# Editing a nanobody against a Cryobacterium winged helix-turn-helix protein

The target, a winged helix-turn-helix domain-containing protein from Cryobacterium: MFSLAGAQTTLPPSSLTLLRVLLAAGGTVTSRASLTATLPEMQDDHAVDVAISRLRQALPEPGLVATVIKRGYRIDV

The starting binder, a nanobody of 113 residues: EVQLVESGGGVVQPGGSLRLSCVASRIIVSRHFMAWYRQTPGNQRDWLATILRSGMTVYADSVKGRFTVSRDNAKNTVYLQMNSLRPEDTALYYCRDLKYNYWGQGTLVTVSS

Co-folded model of the target and the binder:
């Protein structure tokens, strides 16, 4: 019934923090500006893009994090 | 219309455990992001955990290591296992479907000596 084997998948701390912000947005778009204002480790748009790339690599589902051209990023819920 | 029904709340002593259930209708829980929140009087609802379509779980720091989300797809049910409960965990607990933004009515958990 329960299996914790799948729940043993851990994200790096910075990827987990980013995922939490995107999940809290509930599928709405979060701008790069909002991410830099919210997440102190992301100093500029480039740092956000790098963090998103790392998150995509760590997630089990390709395409989960969607780029919304000129607007930012969202979780495809 | 989507309905989410939480149950399993009650009174428990500090250090105790409780398992909450969220039974869904008119959605398939394994095809949705499902989340747990809680609310204390005078405060906003606090996010606790989300289970992704893949089964991956993500937790708030405040409950990581103590709470576990799981689901039973045959019963179309999401669970919140709460261990090592503390008085500050006293709250109304809600299940949420992220796709349609539906909320249950909540189930009350009281942790007191």
């Amino acid at each position: 019934m329960f299996s914790l084997a799948g729940a043993q998948t851990t994200l790096p701390p910075s990827s987990l923090t980013l995922l939490r912000v995107l999940l809290a947005a509930g599928g709405t778009v979060t701008s790069r500006a909002s991410l830099t204002a919210t997440l102190p480790e992301m100093q500029d748009d480039h740092a956000v893009d790098v963090a998103i790339s790392r998150l995509r690599q760590a997630l089990p589902e390709p395409g989960l994090v969607a780029t919304v051209i000129k607007r930012g990023y969202r979780i495809d819920v | 219309e989507v309905q989410l029904v939480e149950s399993g709340g009650g009174v428990v002593q500090p250090g105790g455990s409780l398992r909450l259930s969220c039974v869904a209708s008119r959605i398939i829980v394994s095809r949705h992001f499902m989340a747990w929140y809680r609310q204390t009087p005078g405060n906003q609802r606090d996010w606790l955990a989300t289970i992704l379509r893949s089964g991956m779980t993500v937790y708030a720091d405040s409950v990581k290591g103590r709470f576990t989300v799981s689901r039973d797809n045959a019963k179309n049910t999401v669970y919140l296992q709460m261990n090592s409960l503390r008085p500050e965990d006293t709250a109304l607990y809600y299940c949420r479907d992220l796709k349609y933004n539906y909320w249950g009515q909540g189930t009350l958990v009281t942790v007191s000596s």

The target site combines a helix bearing Leu19, Arg20 and Leu23, a loop bearing Pro60, Glu61 and Leu64, and the last residues of the chain, Ile75 to Val77. Binder Phe33, Thr50, Met56, Val58 and Leu98 cover its nonpolar parts, while binder Arg53 and Asp61 form salt bridges with target Glu61 and Arg20, respectively.

All structures and effects on binding here are computed, not measured. Numbering runs sequentially along each chain and follows no antibody scheme. Each trial edits the best design so far, called the reference.

## Trial 1: R53Y and L98Q

Problem: Does binding survive R53Y and L98Q intact?

Solution: No, it is predicted to weaken greatly. In the reference, binder Arg53 pairs with target Glu61 and hydrogen-bonds to the backbone of target Asp76, while binder Leu98 rests on target Val77. The edits remove a charge and a nonpolar partner, either of which may matter, but the variant cannot be placed reliably.

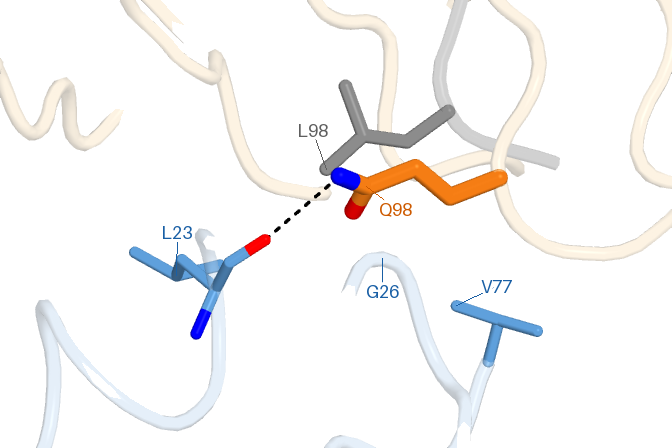
L98Q near target Leu23, Gly26 and Val77, with the old side chain gray, the new one orange and target residues blue. Each close-up shows one of several predicted models, with close polar atoms joined by dashes; a bond that most other predictions lack is treated as absent in the text.

## Trial 2: R53N and V58T

Problem: Up, down or flat: where do R53N and V58T send binding?

Solution: Far down, by prediction, with no dependable bound arrangement. Asparagine cannot supply the salt bridge of binder Arg53, and threonine puts a hydroxyl where binder Val58 meets target Leu19 and Leu23. Both are plausible costs.

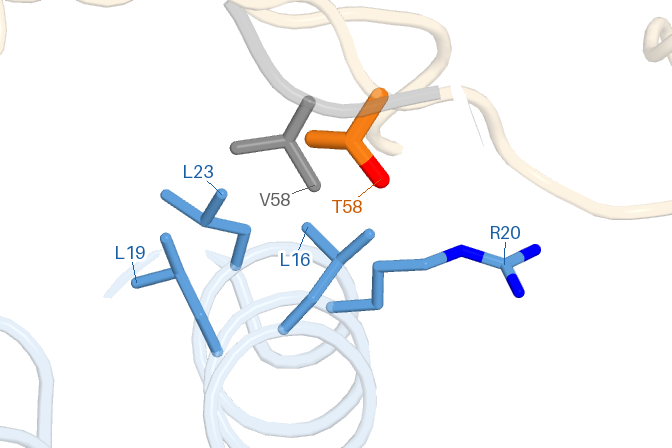
V58T beside target Leu16, Leu19, Arg20 and Leu23.

## Trial 3: T57I

Problem: Is binding increased, decreased or unchanged by T57I?

Solution: Predicted binding is increased, and T57I joins the reference. In the binder's CDR2, Thr57 only grazes target Ala7, and Ile57 only grazes target Phe2 and Ser3. Such faint contacts do not explain the gain.

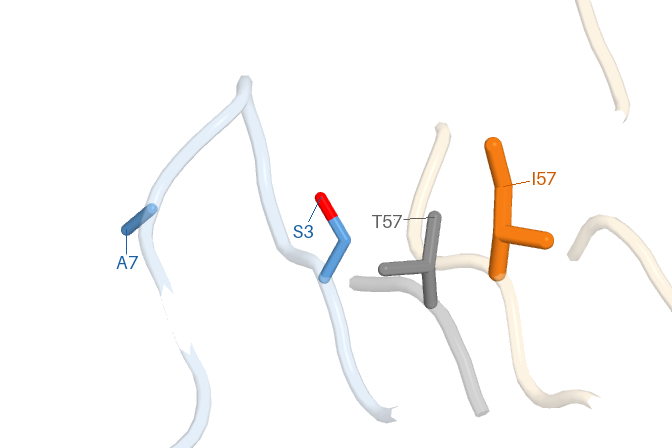
T57I near target Ser3 and Ala7.

## Trial 4: S54R and I57N

Problem: Is the binder worse than the reference after S54R and I57N?

Solution: Yes, it is predicted to bind worse. Binder Arg54 turns serine's light touch on target Glu61 into a salt bridge, and binder Asn57 forms a backbone-to-backbone hydrogen bond with target Ser3. These polar contacts may not repay the cost of displacing water.

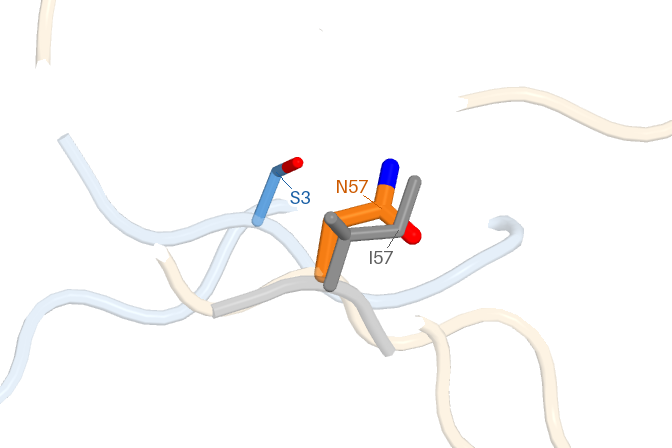
I57N beside target Ser3.

## Trial 5: T50Y and S54R

Problem: Should I worry about what T50Y and S54R do to binding?

Solution: Yes, binding is predicted to worsen. Binder Thr50 touches target Leu23, whereas Tyr50 also reaches target Arg20, and the binder shifts. Its Arg54 and Arg53 gain salt bridges to target Glu61 and Asp76, respectively. However, its Trp47 leaves target Leu23 and Ala24, and its Val58 also leaves Leu23. The lost nonpolar packing may outweigh the new charge pairs.

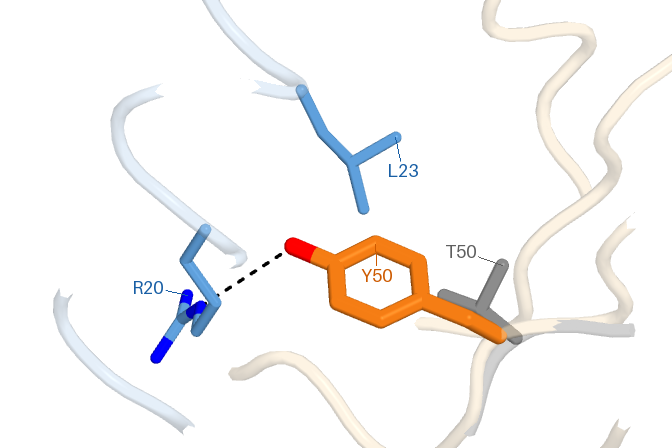
T50Y near target Arg20 and Leu23, with the old binder laid onto the new pose.

## Trial 6: L52F

Problem: May I ask whether L52F reduces the binder's hold on the target?

Solution: Yes, the modelled hold is reduced. Leucine and phenylalanine both lie against target Leu23 and Leu64, but after the edit binder Phe33 loses touch with target Leu64. The larger ring probably crowds its neighbor without finding a new partner.

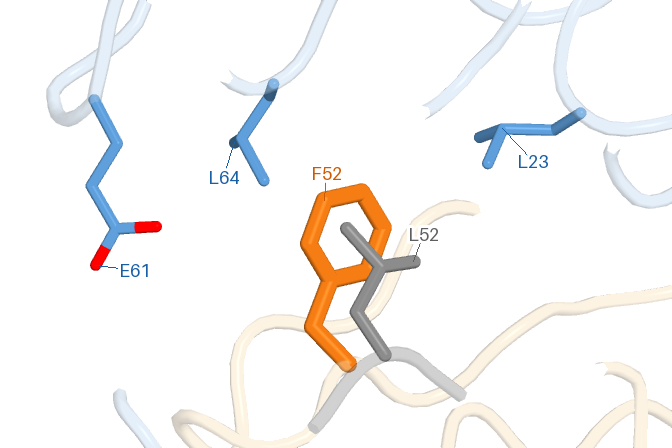
L52F among target Leu23, Glu61 and Leu64.

## Trial 7: M56F

Problem: Does binding come through M56F intact?

Solution: No, it is expected to weaken. In this reference binder Met56 leans on target Phe2, and the ring adds target Ser3, Leu4 and Pro60. The wider contact does not explain the loss, although flexible methionine may fit more easily.

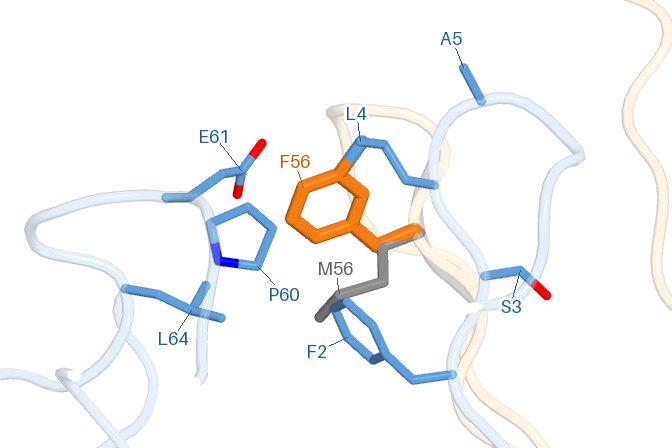
M56F near target Phe2, Ser3, Leu4 and Pro60.

## Trial 8: M56L and L98I

Problem: Does binding go up, go down or stay flat with M56L and L98I?

Solution: Predicted binding goes down. Binder Leu56 merely brushes target Phe2, which methionine sits against, while binder Ile98 keeps leucine's contacts with target Gly26 and Val77. Shorter reach at 56 or different branching at 98 could be responsible.

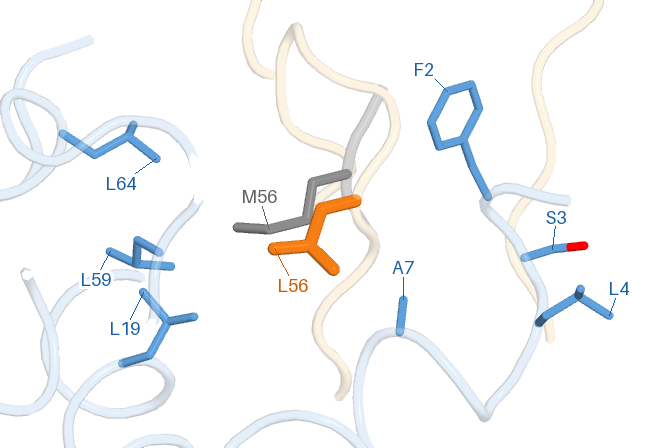
M56L near target Phe2, Ser3 and Leu4.

## Trial 9: V58I

Problem: How would you classify binding after V58I: increased, decreased or unchanged?

Solution: Decreased, in the prediction. Binder Val58 contacts target Leu23 in this reference, and isoleucine extends to target Leu16 and Leu19 as well. The chemistry stays nonpolar, so the result suggests little room for extra bulk against this helix.

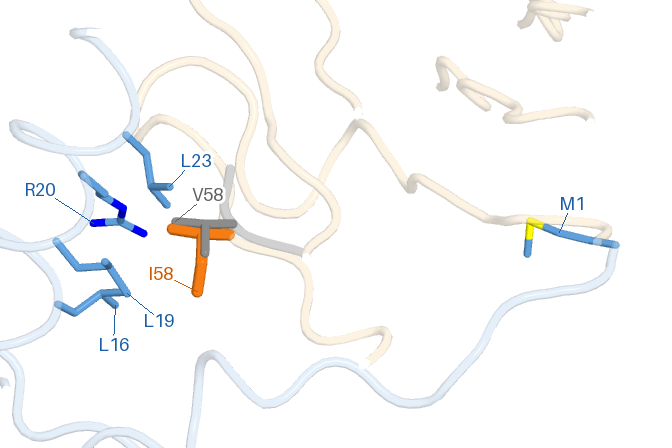
V58I beside target Leu16, Leu19 and Leu23.

## Trial 10: V58M

Problem: Does V58M make a worse binder than the reference?

Solution: Yes, its computed binding is worse. Binder Met58 reaches target Phe2, Leu16 and Leu19 but gives up valine's partner, target Leu23. Binder Lys64 also moves away from the similarly charged target Arg20, without rescuing the design. A compact fit at 58 seems more valuable than reach.

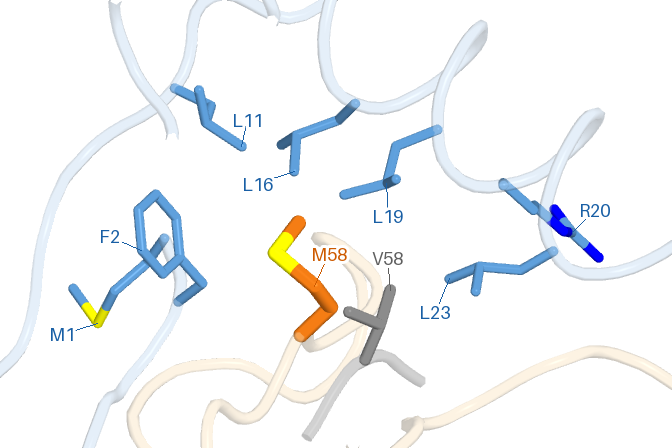
V58M among target Phe2, Leu16, Leu19 and Leu23.

## Trial 11: F33Y and M56F

Problem: Are F33Y and M56F cause for concern?

Solution: Yes, binding is expected to worsen. In CDR1, binder Tyr33 keeps target Leu64, Ile75 and Val77 and adds a hydrogen bond to the backbone of target Asp76, but loses target Leu23. Binder Phe56 touches target Leu4 as well as Phe2. M56F is unfavorable alone, so the tyrosine's own effect remains unclear.

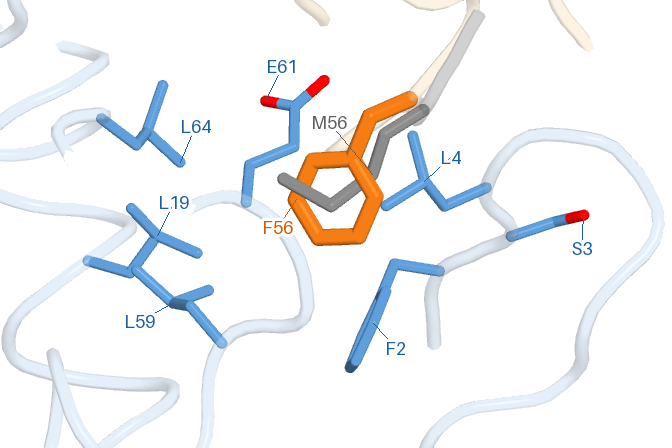
M56F beside target Phe2, Ser3 and Leu4.

## Trial 12: L52I and Y59R

Problem: If you don't mind my asking, do L52I and Y59R loosen the hold?

Solution: Yes, the predicted hold is looser. Binder Leu52 nestles against target Leu23 and Leu64, whereas Ile52 only skims target Pro60 and Leu64. Binder position 59 keeps its backbone hydrogen bond to target Arg20. Thinner packing may be the cost, as may the added positive charge near that arginine.

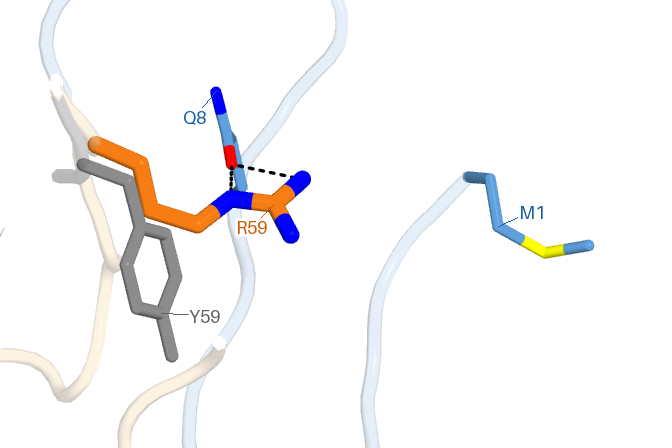
Y59R near target Met1 and Gln8.

## Trial 13: R53D and L98M

Problem: Is binding still intact after R53D and L98M?

Solution: No, it is predicted to fall sharply. Binder Arg53 donates a hydrogen bond to the backbone of target Asp76, while Asp53 finds no lasting partner. Binder Met98 retains target Gly26 but loses target Val77. Both losses may contribute, and the target's nearby acids may repel aspartate.

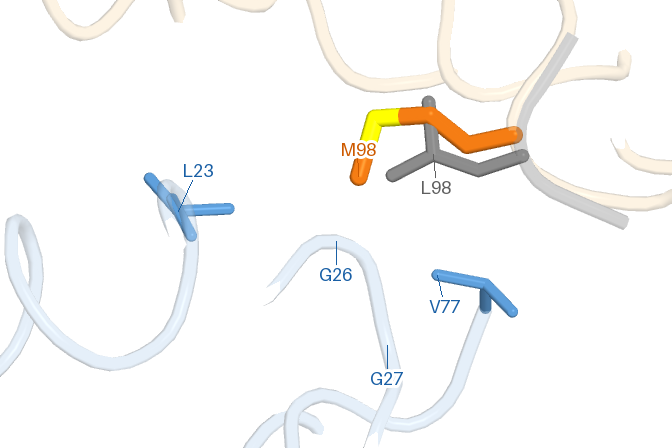
L98M near target Gly26 and Val77.

## Trial 14: F33L and Y59H

Problem: Up, down or flat: what do F33L and Y59H do to binding?

Solution: Predicted binding goes far up, and both edits enter the reference. Binder Leu33 keeps target Leu64 and Val77 while releasing target Leu23 and Ile75. Binder His59 preserves the backbone hydrogen bond to target Arg20 and bonds to target Gln8 through both backbone and side chain. An easier fit at 33 or the new bonds could help, but the trial cannot separate them.

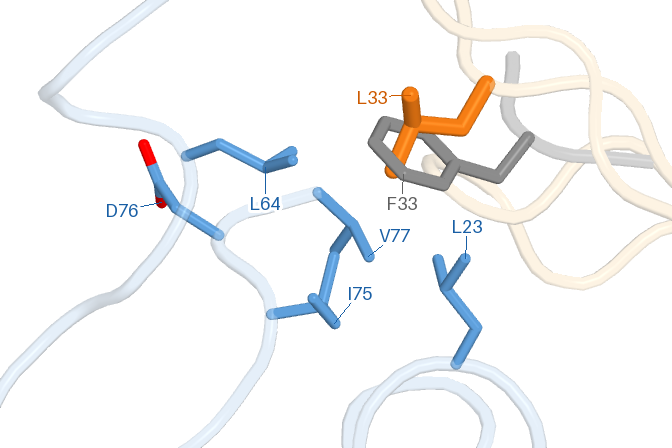
F33L among target Leu23, Leu64, Ile75 and Val77.

## Trial 15: L52Y and V58Q

Problem: Do L52Y and V58Q leave binding increased, decreased or unchanged?

Solution: Greatly decreased, by prediction, and no trustworthy complex emerges. In the reference, binder Leu52 covers target Leu64, and binder Val58 covers target Leu19 and Leu23. Both replacements are larger and more polar, which probably suits this leucine patch poorly.

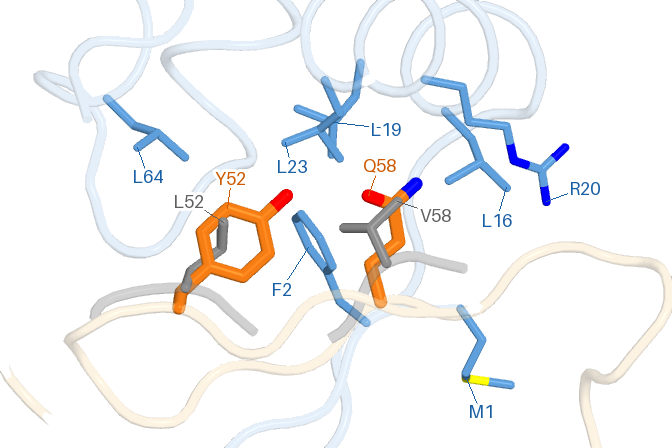
V58Q and L52Y near target Leu19, Leu23 and Leu64.

## Trial 16: L98R

Problem: Does the L98R variant bind worse than the reference?

Solution: Yes, its modelled binding is worse. In CDR3, binder Arg98 keeps target Gly26 and Val77 and adds a hydrogen bond to that glycine's backbone, but approaches the positive target Arg74. Binder Leu33, Arg53 and Met56 lose their contacts with target Val77, Asp76 and Leu59, respectively. Repulsion and disturbed neighbors plausibly outweigh the new bond.

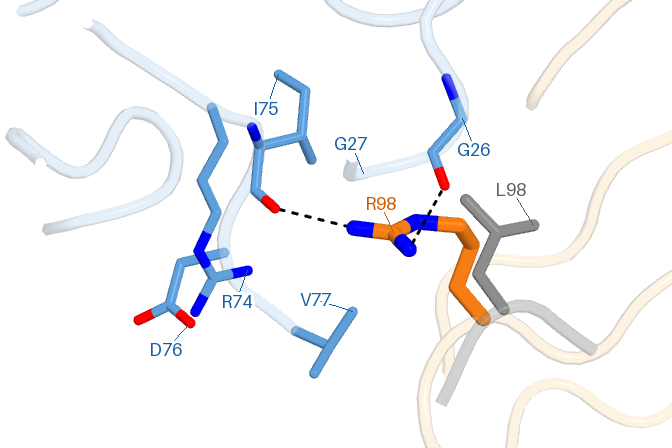
L98R near target Gly26, Arg74 and Val77.

## Trial 17: R31D and I57A

Problem: Should I worry about what R31D and I57A do to binding?

Solution: No, they are predicted to enhance it, and both join the reference. Binder position 31 has no stable target contact before or after. Binder Ala57 drops isoleucine's faint touch on target Gln8, and binder Met56 leaves target Leu59. The contacts do not account for the improvement.

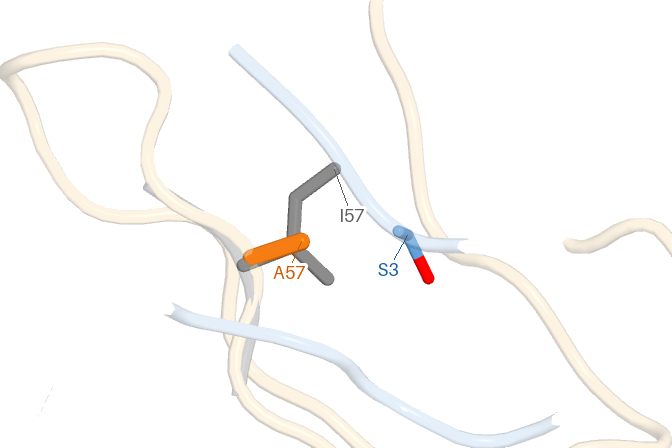
I57A near target Ser3.

## Trial 18: G55S and V58P

Problem: May I ask whether G55S and V58P reduce the hold?

Solution: Yes, the computed hold is much reduced. Binder Ser55 gains target Phe2, binder Pro58 keeps target Leu19 and Leu23, and binder Met56 regains target Leu59. Binder Lys64 even moves clear of target Arg20. None of this explains the drop, though replacing glycine and introducing proline could each strain CDR2.

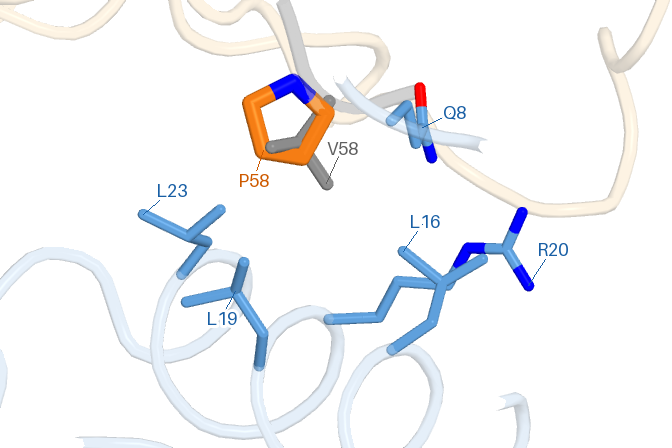
V58P beside target Leu19, Arg20 and Leu23.

## Trial 19: A57Q and K99R

Problem: Does binding survive A57Q and K99R intact?

Solution: No, it is predicted to weaken. Binder position 57 still has no persistent partner, while binder Arg99 settles against target Val77, which lysine only brushes. The contacts leave the loss unexplained.

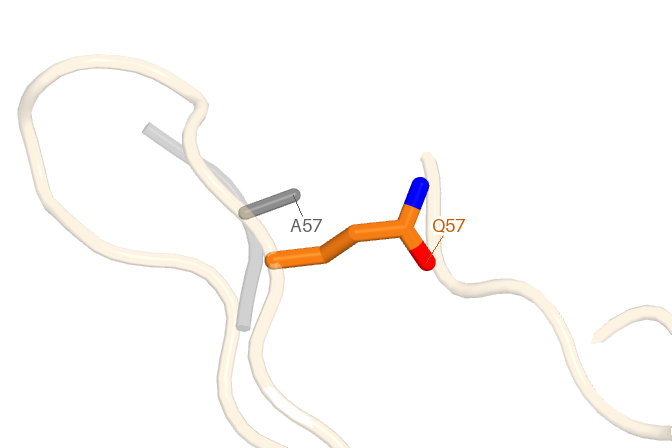
A57Q, with no target residue close enough to be drawn.

## The design with R31D, F33L, T57A and Y59H

The best design overall: EVQLVESGGGVVQPGGSLRLSCVASRIIVSDHLMAWYRQTPGNQRDWLATILRSGMAVHADSVKGRFTVSRDNAKNTVYLQMNSLRPEDTALYYCRDLKYNYWGQGTLVTVSS

It carries the edits of trials 14 and 17, with alanine replacing the isoleucine from trial 3. It is predicted to bind far better than the start, through a confidently modelled interface.

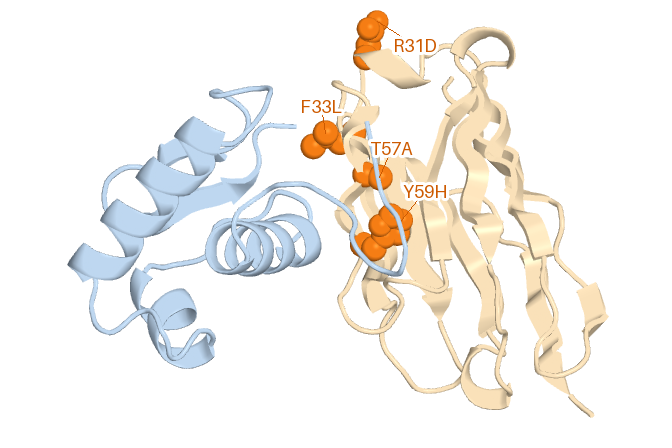
The final complex, with the target pale blue, the binder pale orange and the side chains that differ from the start as orange spheres.

## What this target wants from a binder

The predictions favor modestly sized nonpolar side chains over the target's hydrophobic patch. Binder Leu33 and Leu52 meet target Leu64, binder Val58 meets target Leu19 and Leu23, and binder Leu98 meets target Gly26 and Val77. Binder Trp47 and Thr50 help cover target Leu23, while binder Ser54 and Met56 lie against target Pro60.

Around this patch, the favored design keeps binder Arg53 for target Glu61 and the Asp76 backbone. It engages target Arg20 through binder Asp61 and the backbone of binder His59. That histidine is favored together with Leu33, although its bonds to target Gln8 are absent from the final interface. Binder Asp31 and Ala57 are likewise supported only as a pair.

The predictions disfavor phenylalanine at binder positions 52 and 56, larger side chains at 58 and arginine at 98. Every variant that replaces binder Arg53 fares far worse, though each carries a second edit. Added contacts, even salt bridges, often accompany weaker predicted binding, so preserving the existing fit appears to matter more than enlarging it.